Scientist: A histidine in a loop marks this site, the one that carries phosphate in HPr proteins. Our target is an HPr family phosphocarrier protein from Thermoprotei: MTVEASFKILNRLGLHARPAALFVKTCRKFKSKIVIFKGDRMADAKNILQVLALDVNQGDEIKVVIEGEDEKEAYMEIENLIKKVLPEVDRG

The starting design is a 75-residue minibinder: SERDRMRPLVEEAYREHKQAFRRPIARGLDDDPAIQPRLLSLAILADDMYMAFRAGRAKEADLRRSLEIIKRGLQ

Predicted starting complex, target first:
Amino acid sequence: MTVEASFKILNRLGLHARPAALFVKTCRKFKSKIVIFKGDRMADAKNILQVLALDVNQGDEIKVVIEGEDEKEAYMEIENLIKKVLPEVDRG
Amino acid sequence: SERDRMRPLVEEAYREHKQAFRRPIARGLDDDPAIQPRLLSLAILADDMYMAFRAGRAKEADLRRSLEIIKRGLQ
């Protein structure tokens, strides 16, 4: 079974710079496989270079696909990170 | 102001820098232990410089020039 969810990226820097580092660090806490998509392009969410190269900017929508024993915990933390933490980290 | 005029050019250069990593990744260089640390260092440096520009600690022309140099180094 997998968890799939889509998020609109709200923070100013998207998934670049320190927001991207924080995103990857968060994903690495979990045993689940975590993949993010921007359209047809994909990145291993635990690979910082792939995430940076995905070119996710403010206002973009990404799909997050999570598969593993801790997939629900990962989803909850990723949702909180994208919706609340990242917008506060690079508000301006 | 000069900052206002230069901002669109800086944003474009930053976007082009982010996209320049597509070729090295397609070639598998993000998994090459001799190359991956260098690619990551360049990506982090560019983002840190962009953050300095956004915070007013760096000038637009210096950031844009640095991003172009980094992009060319990825060719």

Colleague: The structures and binding effects here are all computed estimates, which only experiments could confirm.

Scientist: The starting design has no reliable pose, so the contacts of Pro37, in the binder's second helix, are unknown. Would Pro37Glu disrupt binding?

Colleague: No, it enhances predicted binding, and this mutant becomes the incumbent. Glu37 makes no lasting contact with the target, so the benefit is probably indirect: glutamate has the backbone NH that proline lacks, which may steady the helix.

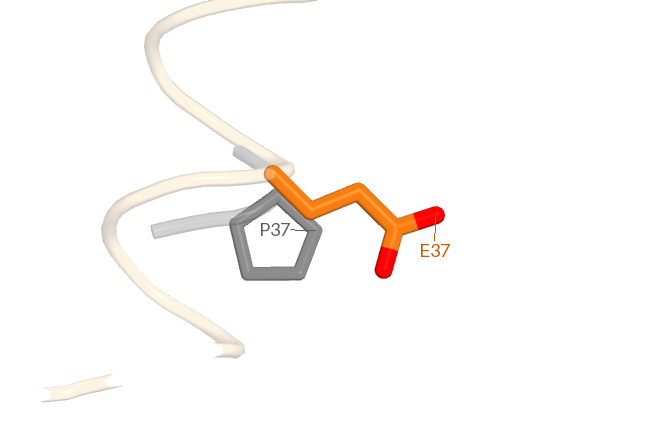
Pro37Glu, with the old side chain gray and the new one orange; target residues, blue in these close-ups, are too distant to appear. Dashes in these pictures mark polar contacts in a single prediction; the description keeps to bonds found in a majority of the models.

Scientist: Further along that helix, Ile44 rests against the target's Ala17 and Arg18. With Ile44Glu, would the complex be more or less stable?

Colleague: Much less stable, by prediction, and no dependable pose emerges. A nearby arginine makes glutamate tempting, but this spot seems to need a nonpolar group against the alanine and the arginine's hydrocarbon stem.

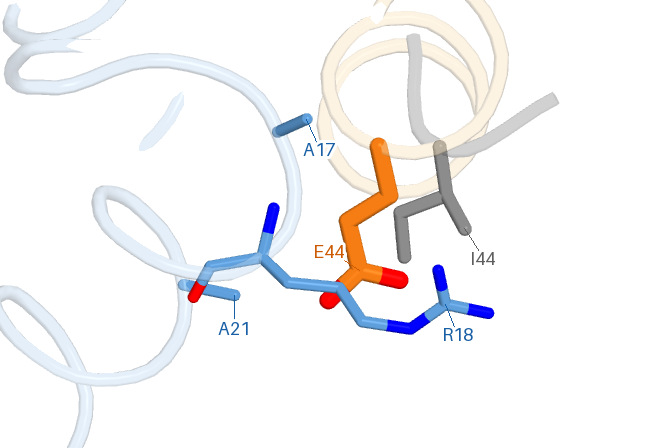
Ile44Glu beside target Ala17, Arg18 and Ala21.

Scientist: In the binder's first helix, Tyr14 lies against target Leu13. Is it true that Tyr14Leu would leave binding unaffected?

Colleague: No, predicted binding drops, and the placement becomes uncertain. Leucine is hydrophobic too, but may lack the ring's reach toward that loop.

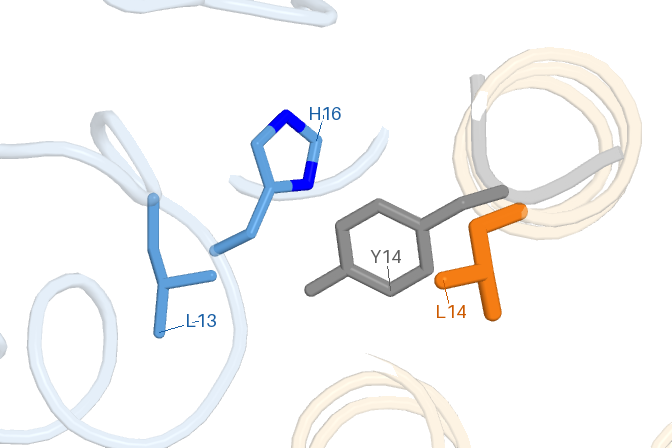
Tyr14Leu near target Leu13 and His16.

Scientist: Binder Ile25 touches the target's Leu49 and Gln50. Does Ile25Phe weaken or strengthen binding?

Colleague: It weakens it sharply in the prediction, leaving no trustworthy pose. The larger, rigid ring probably fits poorly against that target helix.

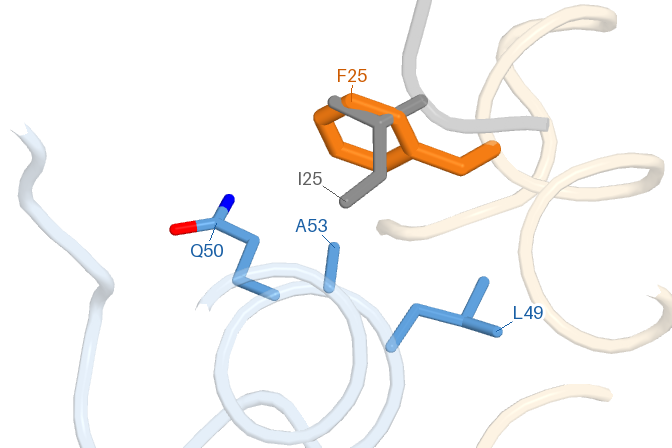
Ile25Phe with target Leu49, Gln50 and Ala53.

Scientist: The binder's Lys18 leans on the target's histidine, His16, and hydrogen-bonds to its Asn57. After Lys18Ser, does the binder attach better?

Colleague: No, it is expected to attach less well, and its position is unresolved. Serine is likely too short to reach either partner, and it also gives up the positive charge.

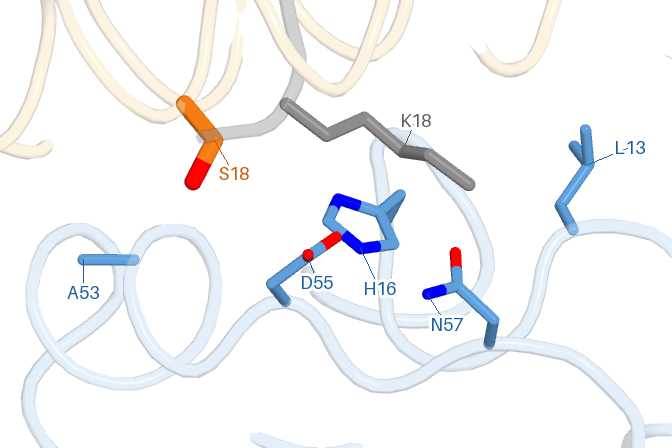
Lys18Ser among target Leu13, His16, Ala53, Asp55 and Asn57.

Scientist: Ile35, in the binder's second helix, only grazes target Leu49. Does Ile35Tyr strengthen or weaken the complex?

Colleague: It weakens the modelled complex, which loses its defined arrangement. So light a contact hardly explains that, though there may be no room for a bulky ring.

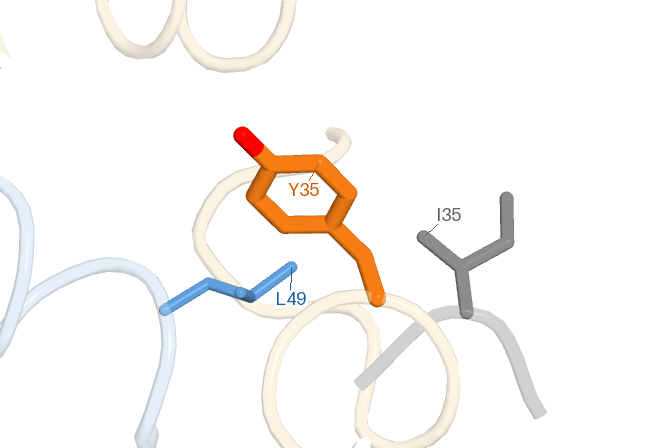
Ile35Tyr next to target Leu49.

Scientist: Its neighbor Gln36 hydrogen-bonds to target Arg28 and sits against Ile48 and Leu49. Would Gln36Glu disrupt binding?

Colleague: Yes, predicted binding is severely disrupted, with no credible pose. The shape is nearly the same, so charge is the likely cause. Taking a carboxylate out of water beside those hydrophobic residues may cost more than Arg28 can repay.

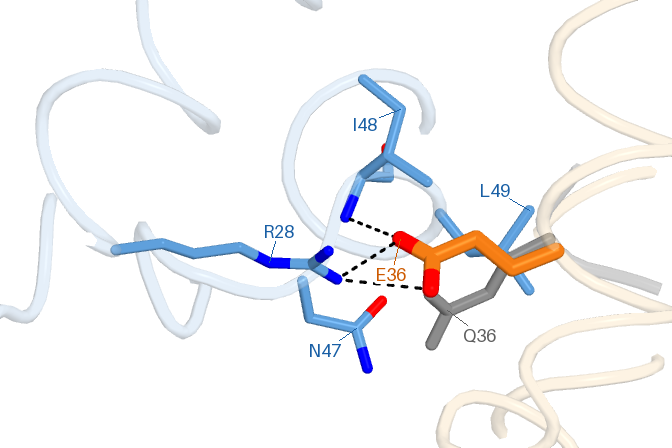
Gln36Glu with target Arg28, Asn47, Ile48 and Leu49.

Scientist: Binder Arg22, in the first helix, touches target Ala53 and hydrogen-bonds to its backbone, though it lies near the target's similarly charged Arg41. Would Arg22Trp make the complex more or less stable?

Colleague: Far less stable, as computed, with no settled pose. Tryptophan removes the charge repulsion, but its stiff ring probably cannot reproduce arginine's approach to the backbone.

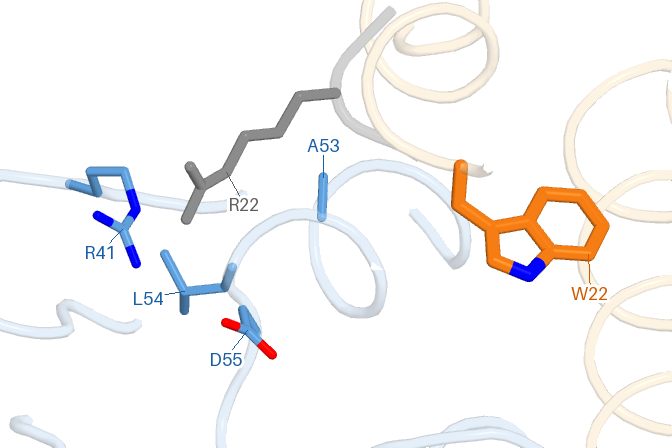
Arg22Trp near target Arg41, Ala53, Leu54 and Asp55.

Scientist: Lysine would keep the charge at that same Ala53 contact. Is it true that Arg22Lys would leave binding unaffected?

Colleague: No, predicted binding falls, though less than with tryptophan, and the pose is again uncertain. Together these mutants suggest that arginine's length and hydrogen-bonding head matter beyond its charge.

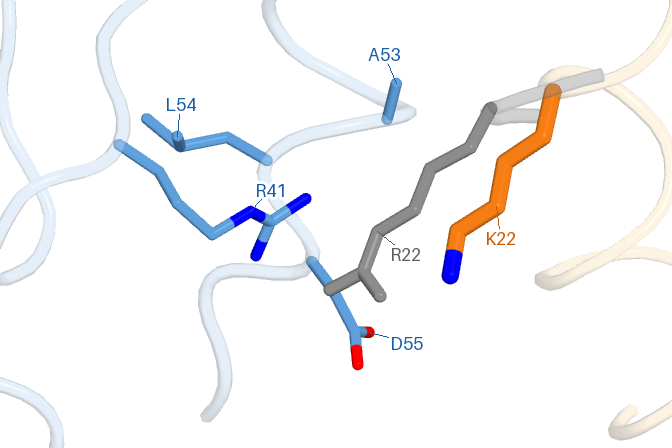
Arg22Lys near target Arg41, Ala53, Leu54 and Asp55.

Scientist: Back to binder Ile35 and its glancing contact with target Leu49. Does Ile35Val weaken or strengthen binding?

Colleague: Neither; predicted binding is about steady, and the incumbent keeps isoleucine. Valine brushes Leu49 just as lightly. Given the tyrosine result, this position seems to tolerate trimming better than added bulk.

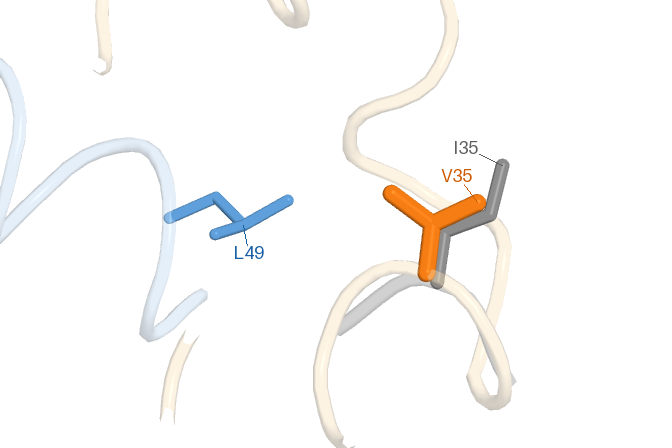
Ile35Val next to target Leu49.

Scientist: Phe21, in the binder's first helix, presses on target Leu52 and Ala53. After Phe21Ile, does the binder attach better?

Colleague: Yes, far better in the prediction, and this mutant is the new incumbent. Ile21 keeps those contacts and adds Leu49. Binder Pro24 now meets Leu49 too, while binder Lys18 trades its His16 and Asn57 contacts for a salt bridge with target Asp55. Binder Tyr14 leaves Leu13. The smaller branched side chain plausibly lets the helix settle more snugly onto this hydrophobic patch.

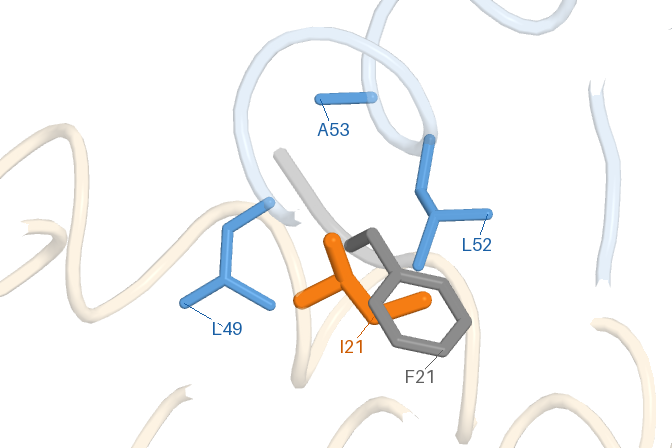
Phe21Ile against target Leu49, Leu52 and Ala53.

Scientist: Met6, early in the binder's first helix, has no consistent contact with the target. Does Met6Gln strengthen or weaken the complex?

Colleague: It greatly weakens the computed complex, and no pose can be trusted. Interface contacts don't explain this. Perhaps methionine supports the binder's own fold in a way polar glutamine cannot.

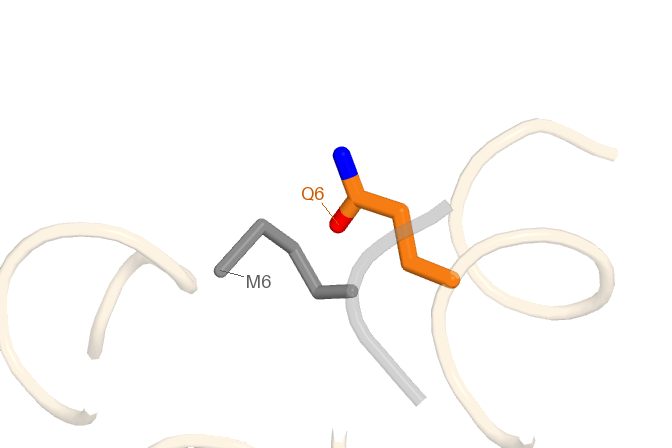
Met6Gln, with no target residue close enough to draw.

Scientist: Binder Glu11 also stays clear of the target. Would Glu11Arg disrupt binding?

Colleague: Yes, predicted binding suffers heavily. Arg11 finds no steady partner either, but other contacts shift. The binder's Arg22 loses its hydrogen bond to the Ala53 backbone, its Pro24 leaves Leu49, its Ile25 leaves Gln50, and its Arg54 comes near target Arg12. Reversing the charge may disturb the binder's helices, or sit badly with an arginine-rich site.

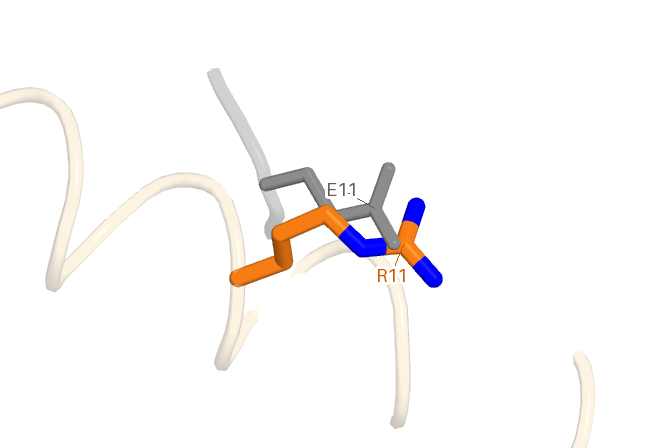
Glu11Arg, with no target residue within drawing range.

Scientist: Leu39, in the binder's second helix, nestles against target Leu49. With Leu39Phe, would the complex be more or less stable?

Colleague: Less stable, according to the model. Phe39 still touches Leu49, so the contacts alone give no reason. Leucine's shape may simply fit better.

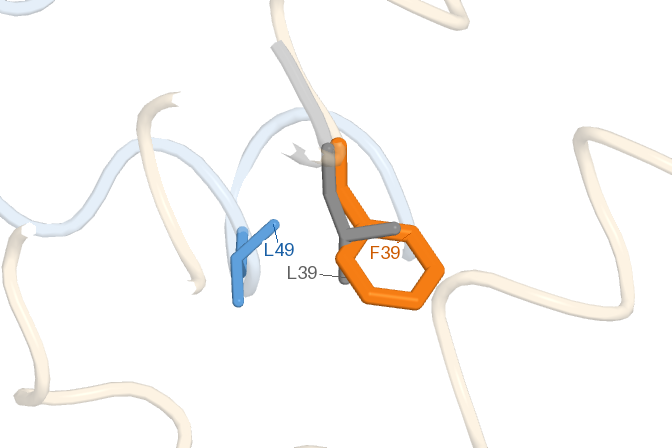
Leu39Phe against target Leu49.

Scientist: Pro24, in the binder's first helix, also touches target Leu49. Is it true that Pro24Ala would leave binding unaffected?

Colleague: No, predicted binding rises, and the mutation joins the incumbent. Ala24 has no steady target contact, but binder Lys18 gains a hydrogen bond to His16, and binder Arg54 approaches the similarly charged Arg12. Alanine favors helices, so a more regular backbone may outweigh the lost contact.

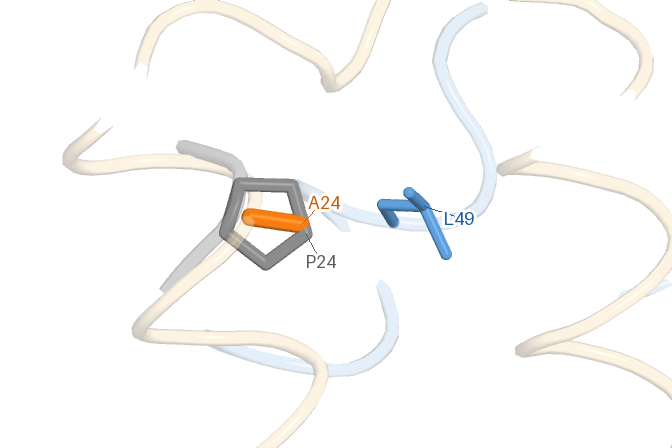
Pro24Ala near target Leu49.

Scientist: Return to binder Leu39, resting on target Leu49. Does Leu39Arg weaken or strengthen binding?

Colleague: It weakens predicted binding greatly, and the docking becomes unreliable. A charged group probably suits this greasy spot poorly. Taken with phenylalanine, that suggests both size and nonpolar character count.

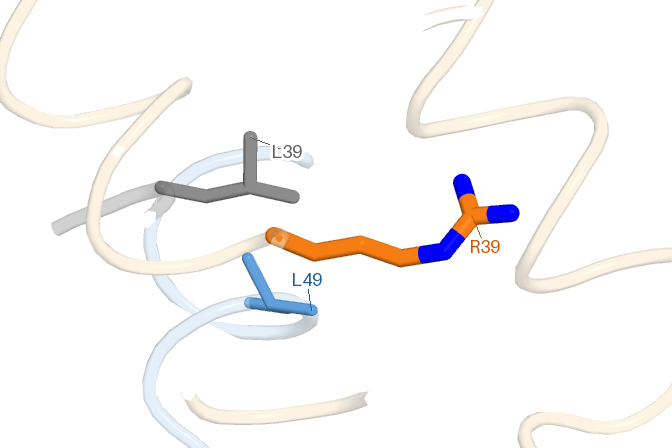
Leu39Arg beside target Leu49.

Scientist: Which design comes out best overall?

Colleague: The one carrying Phe21Ile+Pro24Ala+Pro37Glu. It is predicted to bind far better than the start, with a confidently modelled interface: SERDRMRPLVEEAYREHKQAIRRAIARGLDDDPAIQERLLSLAILADDMYMAFRAGRAKEADLRRSLEIIKRGLQ

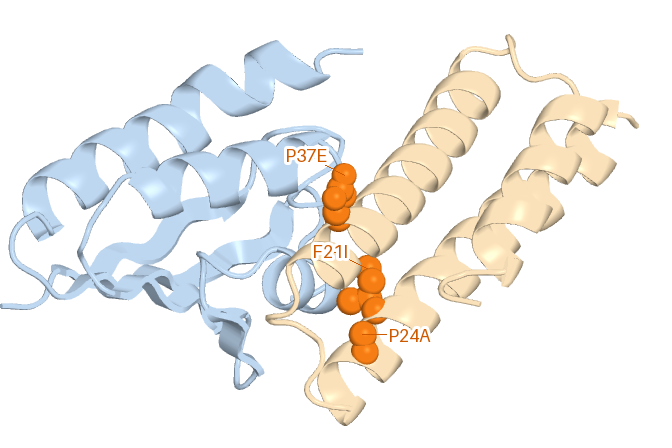
The final complex, with the target pale blue, the binder pale orange and the side chains changed from the start as orange spheres.

Scientist: So what does this target want from a binder?

Colleague: The predictions favor aliphatic side chains on the target's patch of Ile48, Leu49, Leu52 and Ala53. The binder supplies Ile21, Ile25, Leu39 and Leu40, alongside a neutral Gln36, while its Ile44 covers target Ala17 and Arg18.

Around that core, they favor long polar side chains: binder Lys18, reaching His16, Asp55 and the Leu52 backbone, and binder Arg22, although its Ala53 hydrogen bond is absent from the final model. The binder's Asp30 and Asp31 hydrogen-bond to target Asn47, its Asp48 pairs with Arg18, and its Asp47 and Tyr50 touch Leu13, but no mutant tests these.

The predictions also favor keeping the binder's Met6, Glu11 and Tyr14, and replacing its helical prolines at 24 and 37. They argue against aromatic rings at binder positions 21, 22, 25, 35 and 39, and against glutamate at 36 or 44 or arginine at 39, which put charge onto nonpolar contacts.